# Antibody Fv against the YhzD-like protein of Thermoactinomycetaceae

## Sequences

Target, YhzD-like protein: MYHLTVYDQDGNKLHDAPLEADHDLEARIKGMEWLKQHHYEECPYRIFHTSGRLIAFQSHKGKITG

Starting antibody, heavy (VH) and light (VL) chains: VH: QVQLVQSGAEVKKPGSSVKVSCKASGGSVSKLMISWVRQAPGQGLEWMGWIIAYLDMDNYAQKFQGRVIITADESSNTAYMELNSLKSEDTAVYYCAKNLNPGRGDNYYSTIGVFDIWGQGTMVTVSS VL: DIVLTQTPLSLPVSLGDQASISCRSSQSPVDSSGKTYLHWYLQKPGQSPKLLIYKVSNRFSGVPDRFSGSGSGTDFTLKISRVEAEDLGVYFCSQSVGDLPVTFGAGTKLELK

This is the structural model for those sequences.
Amino acid sequence: MYHLTVYDQDGNKLHDAPLEADHDLEARIKGMEWLKQHHYEECPYRIFHTSGRLIAFQSHKGKITG
Amino acid sequence: QVQLVQSGAEVKKPGSSVKVSCKASGGSVSKLMISWVRQAPGQGLEWMGWIIAYLDMDNYAQKFQGRVIITADESSNTAYMELNSLKSEDTAVYYCAKNLNPGRGDNYYSTIGVFDIWGQGTMVTVSS
Amino acid sequence: DIVLTQTPLSLPVSLGDQASISCRSSQSPVDSSGKTYLHWYLQKPGQSPKLLIYKVSNRFSGVPDRFSGSGSGTDFTLKISRVEAEDLGVYFCSQSVGDLPVTFGAGTKLELK
């Protein structure tokens, strides 16, 4: 199971919900589609598997990593 | 029905670059997941990378990281693969391919990495 | 990377024969949901590859039902129940699990005796 968290620049939580995907790449694509749809692609975010594996994240100044 | 048509064969010298085009019809290239796969003469298939242009996402196989650039141009509905610093071992047929859009019963993402439509291939020959 | 090993590399047949091609993976191409990302392509001489079977056993649209895929774990099989002339060519297995690079087997050439 995957999860997406999104924060604004002040650290307020904008989104924190499960992300339905069957593998890491699908989770990354679905997460990026969701961010683009909501205009949050420049926000801090994390896409991760519930086992603790990090799929992608962005810090306040960071690049997208997988 | 999506179709992918590639640019013609090229002969290149070692150390140069090649840029192969892959024009889509029947769909927007920016919204397709386009992969590039090559096949050296008498050899198997080797995946090079993919692009999803509308998400600004790309990914390259480790072997090609730093030498390959995959792009897409929405106005011409064309994807490109540029391979730099060519060597004789880069002699191959280069294919673009799109990811399967699943039918009823499957979601789009459950078939990532499954290539249903392929371009006709572009022979790139690197010789001194 | 997941290495895919195909056997045999060459499979001579007569038309009408049953043919069976094996693909073994270095690790199971299974995601966390239990789905297996093992696929089969046919490449005829001078042509690009064509999708036959995806996710072990799903026939792609327009693929005749004489083609079937099966397997689990690390061992997978493509079967052709009655080989026709149009089936001749090189068969590749492929895997696409997770963020790992897509990889292909070395191919199995189906050819006439």

Residues were numbered sequentially along each chain. Structures and binding outcomes alike were computed; no laboratory affinity stands behind any of them.

## The site

The antibody sat on a target helix and the loop leading into it. Target Leu25, Ile29 and Met32 offered nonpolar surface, set among acidic Asp22, Asp24, Glu26 and Glu33 and basic Arg28, Lys30 and Lys36. In the starting model, heavy CDR-H2 and CDR-H3 covered the helix, while light CDR-L1 and CDR-L3 met its beginning, around target Asp22 to Leu25. The starting design was the first incumbent.

## CDR-H3 over the helix

The first mutant carried heavy Tyr109Phe. Tyr109 lay against target Glu26, Ile29, Lys30 and Glu33, and hydrogen-bonded to Glu33. The replacement was predicted to be tolerated, with no real change in binding, and the incumbent stayed. Phe109 kept Glu26, Ile29 and Lys30 but lost Glu33. The aromatic ring probably mattered more here than the hydroxyl.

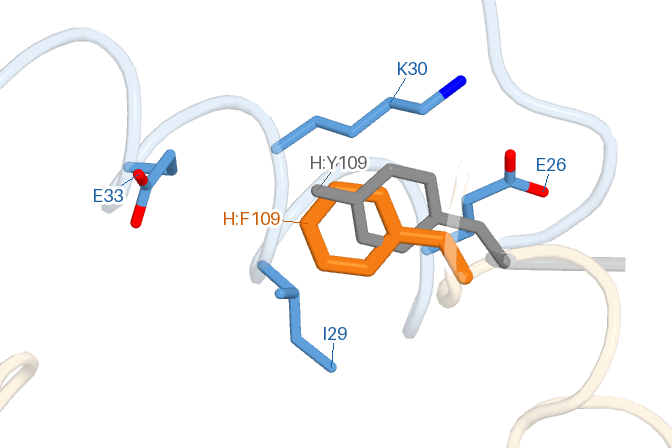
Heavy Tyr109Phe near target Glu26, Ile29, Lys30 and Glu33, with the old side chain gray, the new one orange and the target blue. Only one of the repeated predictions is pictured each time, with dashes for its possible hydrogen bonds; the text follows the consensus of the predictions, so the two can differ.

## CDR-H2 and CDR-L1

Another mutant joined heavy Ile52Glu to light Asp31Asn. Ile52 rested on target Ile29; Asp31 touched His23 and Asp22, whose like charge was close. Together the replacements were predicted to weaken binding, so the incumbent stayed. Neither new side chain was placed reliably. A charged Glu52 would suit nonpolar Ile29 poorly, but the pair does not show which replacement did the harm.

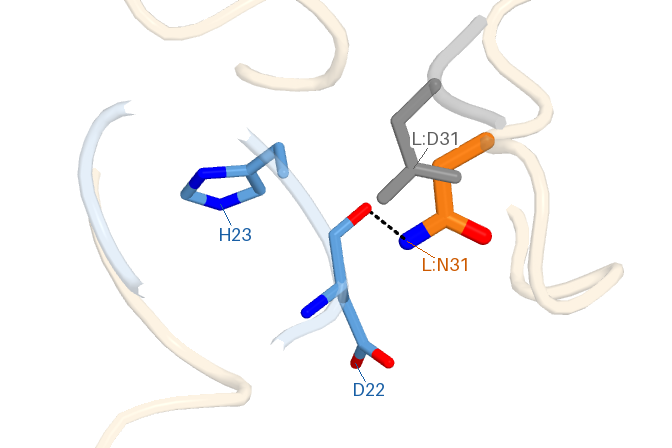
Light Asp31Asn near target Asp22 and His23.

Next came light Ser32Asp with light Tyr37Glu. Ser32 only grazed target Tyr2, Asp22 and His49, while Tyr37 lay against His23. The pair was predicted to be tolerated, no better and no worse, and was not carried forward. Asp32 formed a salt bridge with target Arg53 but came near the like charge of Asp24, and Glu37 kept only a marginal contact with His23. The new attraction may have offset the losses.

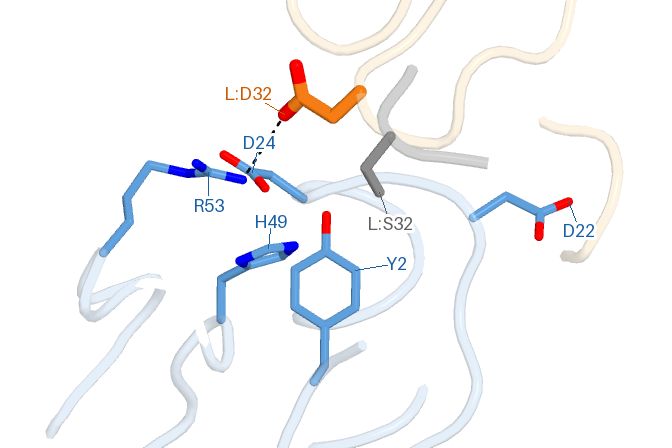
Light Ser32Asp near target Tyr2, Asp22, Asp24, His49 and Arg53.

The following mutant combined heavy Trp50Phe with light Lys35Asn. Trp50 sat on target Leu25, and Lys35 made a salt bridge with Asp22. This pair was predicted to strengthen binding greatly and became the new incumbent. Phe50 still covered Leu25, whereas Asn35 had no lasting target contact. Elsewhere, light Ser32 gained a hydrogen bond to Asp22, heavy Asn107 reached Lys30 and heavy Tyr109 reached Leu25, while heavy Ile112 kept Leu25 but lost His23, Glu26 and Ile29. The smaller ring may have let the loops resettle, but the contacts do not fully explain so large a gain, nor divide it between the two.

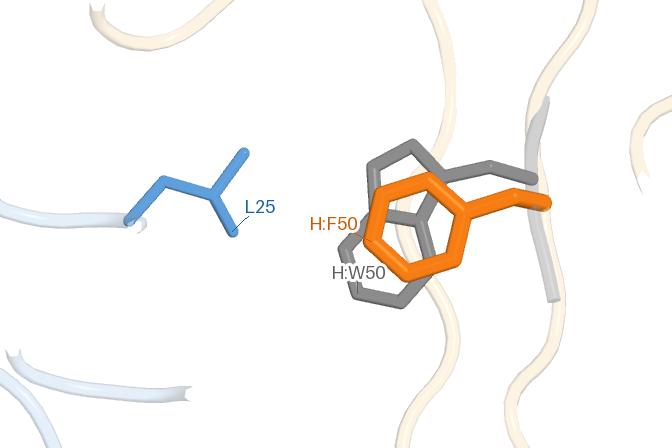
Heavy Trp50Phe near target Leu25.

## The light-chain edge

Light Ser32Glu was tried on this new incumbent, where Ser32 hydrogen-bonded to target Asp22. It was predicted to weaken binding and was dropped. Glu32 gained hydrogen bonds to His49 and the backbone of Met1, and its own backbone bonded to that of Asp22. Meanwhile heavy Tyr109 lost Leu25, and light Asp99 lost its hydrogen bond to the Leu25 backbone. Added negative charge near Asp22 may have cost more than the new bonds returned.

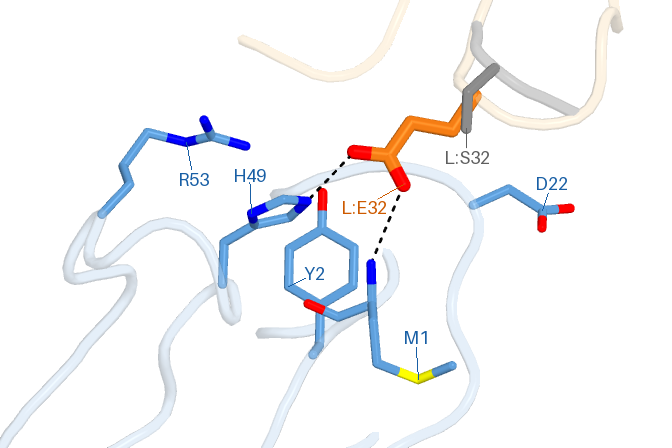
Light Ser32Glu near target Met1, Tyr2, Asp22, His49 and Arg53.

In CDR-L3, light Gly98Ser replaced a residue that only brushed target His23 and Leu25. The mutant was predicted to be severely damaging, and the incumbent stayed. Ser98 held no steady target contact, and heavy Tyr109 shifted from Leu25 to Lys30. Even a small added side chain may have been too much at this spot, though the contacts give only indirect support.

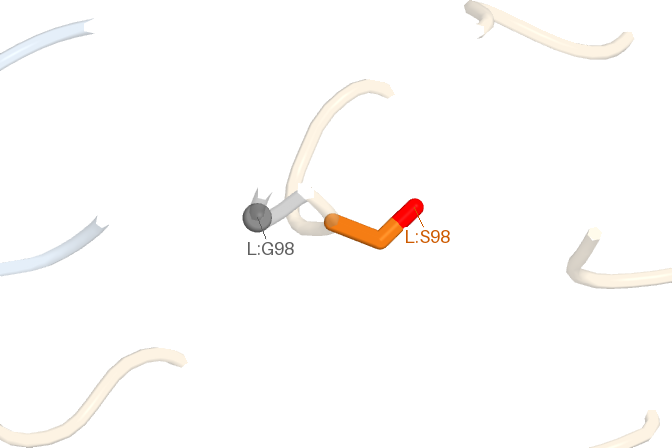
Light Gly98Ser, with no target residue close enough to be drawn.

## Heavy loops along the helix

Heavy Asn107Asp and heavy Tyr109Trp were introduced together. Asn107 lay on target Lys30; Tyr109 covered Leu25, Glu26 and Ile29. The mutant was predicted to weaken binding greatly and was rejected. Asp107 lost its contact, while Trp109 held Glu26 and Ile29 and took up Lys30 instead of Leu25. The bulkier ring may have fitted less well, but the two effects cannot be separated.

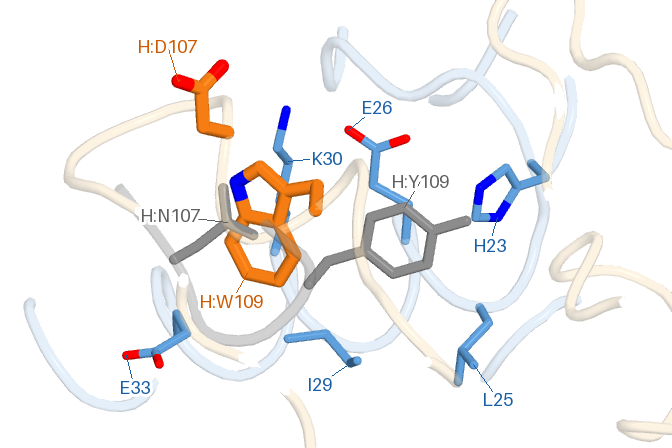
Heavy Asn107Asp and Tyr109Trp near target His23, Leu25, Glu26, Ile29, Lys30 and Glu33.

Another pair was heavy Asn59Arg with heavy Tyr109Glu. Asn59 made only slight contact with target Leu25, and Tyr109 had the role just described. Binding was again predicted to be much weaker, leaving the incumbent in place. Arg59 did no more than Asn59, and Glu109 had no steady contact. An acid in place of an aromatic ring beside Glu26 is a likely problem, though Arg59 was not tested alone.

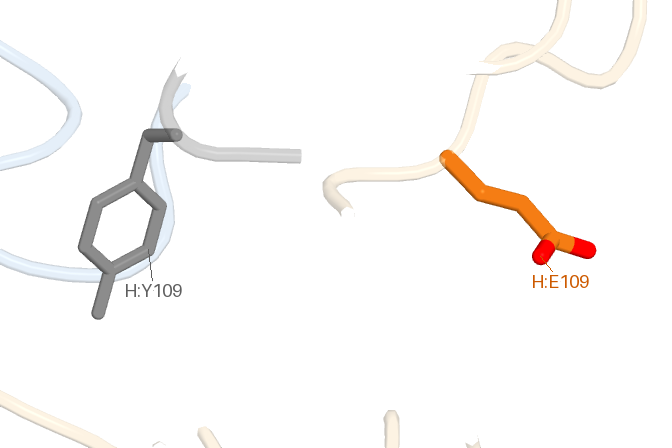
Heavy Tyr109Glu, with no target residue close enough to be drawn.

Heavy Leu55Asp came with heavy Asn59Ile. Leu55 covered target Met32 and Glu33; Asn59 again only skimmed Leu25. The pair was predicted to be severely damaging and was not kept. Neither new side chain had a dependable position. Asp55 would trade nonpolar contact for negative charge near Glu33, a plausible cost, though Ile59 may have contributed.

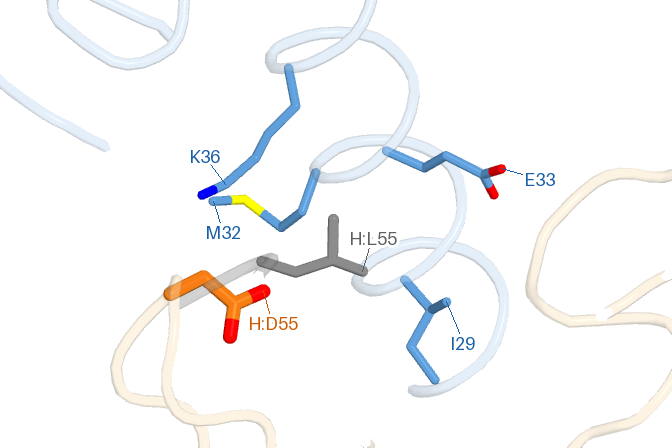
Heavy Leu55Asp near target Ile29, Met32, Glu33 and Lys36.

Heavy Tyr108Arg replaced an aromatic residue resting on target Glu33. It was predicted to weaken binding, and the incumbent stayed. Arg108 did form a salt bridge with Glu33, and heavy Tyr109 gained Lys30 and a hydrogen bond to Glu33. However, Tyr109 lost Leu25 and heavy Asn107 lost Lys30, so the new charge pairing may not have repaid what moved.

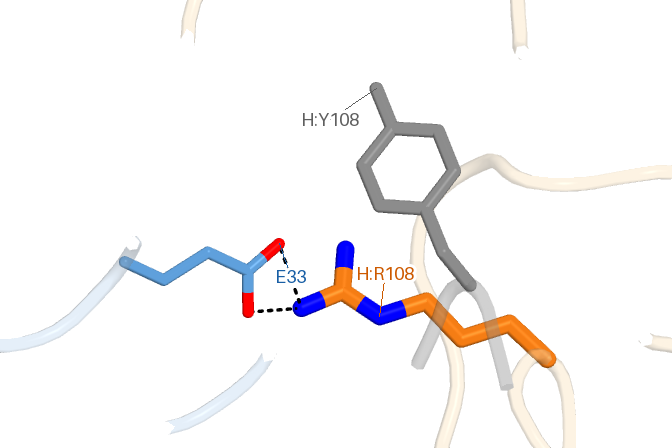
Heavy Tyr108Arg near target Glu33.

With heavy Tyr54Asn, the residue at issue lay along target Lys36. The mutant was predicted to weaken binding greatly and was set aside. Asn54 made a backbone hydrogen bond to Lys36, but its side chain did not cover that residue. The smaller, non-aromatic side chain probably left Lys36 too exposed.

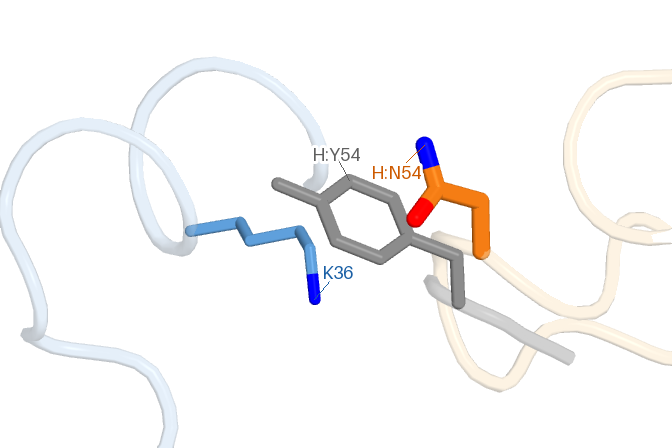
Heavy Tyr54Asn near target Lys36.

Heavy Leu55Pro returned to the leucine over target Met32 and Glu33. This replacement, made alone, was predicted to be severely damaging, and the incumbent held. The model gave Pro55 no trustworthy placement. Proline is nonpolar but smaller and more rigid, so it probably could not fill leucine's place.

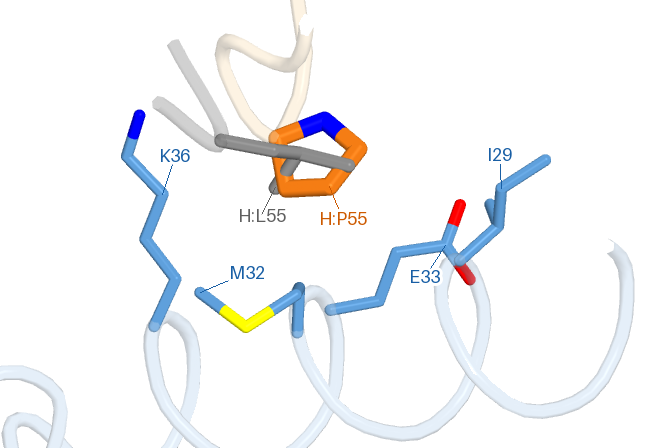
Heavy Leu55Pro near target Ile29, Met32, Glu33 and Lys36.

## CDR-H3 with CDR-L1

Heavy Tyr108Thr was paired with light Ser32Leu. Tyr108 rested on target Glu33, and Ser32 hydrogen-bonded to Asp22. The mutant was predicted to bind much more weakly and was discarded. Thr108 had no steady contact, and Leu32 merely grazed Asp22 and His49. Leucine cannot replace serine's side-chain hydrogen bond, and threonine lacks tyrosine's ring; their shares remain unknown.

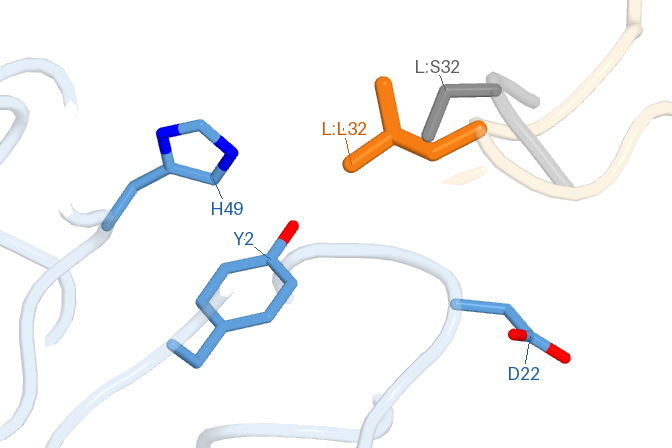
Light Ser32Leu near target Tyr2, Asp22 and His49.

## The middle of CDR-H3

Heavy Asn107Ser and heavy Tyr108Asp changed neighbours that touched target Lys30 and Glu33, respectively. Together they were predicted to weaken binding, and the incumbent stayed. Neither new side chain kept a steady contact, and light Ser32 lost its hydrogen bond to Asp22. Asp108 probably suited the neighbourhood of acidic Glu33 poorly.

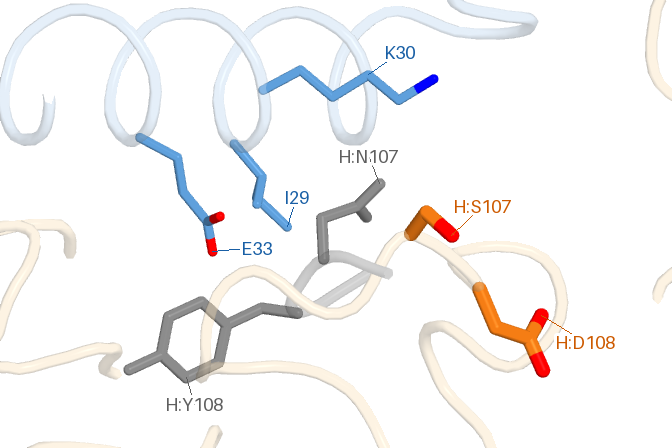
Heavy Asn107Ser and Tyr108Asp near target Ile29, Lys30 and Glu33.

Heavy Asn107Ser was then made alone, with Tyr108 retained over target Glu33. It was predicted to be advantageous, a plain gain, and became the incumbent. Ser107 stayed against Lys30 and added a hydrogen bond to Glu33, which may account for the gain. The comparison also suggests that Asp108 was what spoiled the preceding pair.

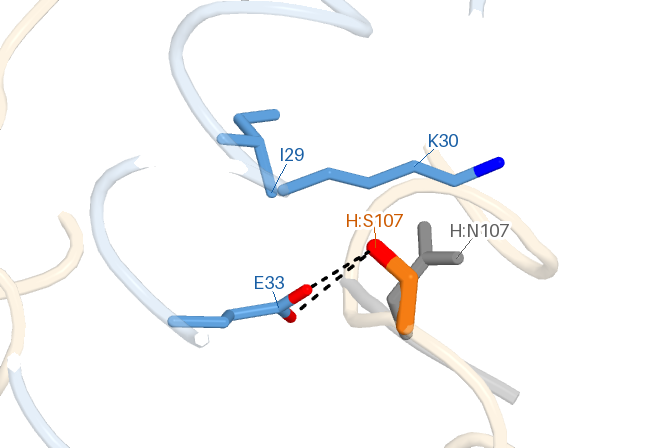
Heavy Asn107Ser near target Ile29, Lys30 and Glu33.

## The final design

The overall best carried heavy Trp50Phe, heavy Asn107Ser and light Lys35Asn. It was predicted to bind far more strongly than the starting design, with a confidently modelled interface.

Final antibody, heavy and light chains: VH: QVQLVQSGAEVKKPGSSVKVSCKASGGSVSKLMISWVRQAPGQGLEWMGFIIAYLDMDNYAQKFQGRVIITADESSNTAYMELNSLKSEDTAVYYCAKNLNPGRGDSYYSTIGVFDIWGQGTMVTVSS VL: DIVLTQTPLSLPVSLGDQASISCRSSQSPVDSSGNTYLHWYLQKPGQSPKLLIYKVSNRFSGVPDRFSGSGSGTDFTLKISRVEAEDLGVYFCSQSVGDLPVTFGAGTKLELK

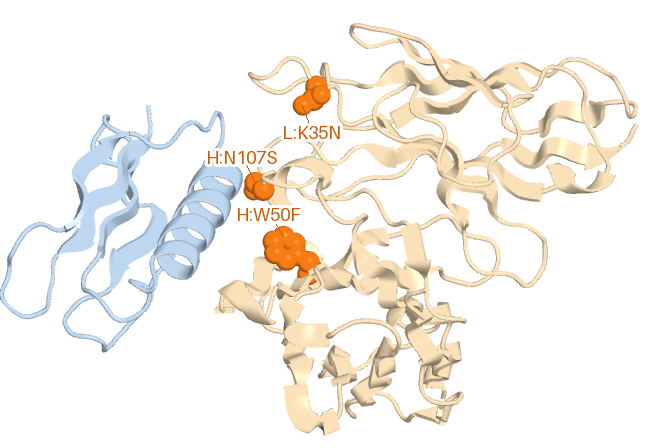
The whole final complex, with the target pale blue, the binder pale orange and the side chains that differ from the start shown as orange spheres.

## What this target wants from a binder

The predictions favored a heavy chain that covered the helix with nonpolar and aromatic side chains. Leu55 over target Met32 and Glu33 was best left alone, as was Tyr54 along Lys36. Position 109 accepted Phe in place of Tyr in the starting background; Trp and Glu appeared only in damaging pairs. Tyr108 was preferred over Arg against Glu33, and Asp there looked unfavorable. At position 107, a small serine able to reach both Lys30 and Glu33 was favored.

Phe50 over Leu25 belonged to a strongly favored pair with light Asn35, so neither can claim the credit. On the light chain, Ser32 with its hydrogen bond to Asp22 was favored over Glu, and Gly98 was best kept without a side chain. The main things to avoid were acids facing Glu26 or Glu33, loss of nonpolar cover on the helix, and a new charge pairing bought at the expense of established contacts.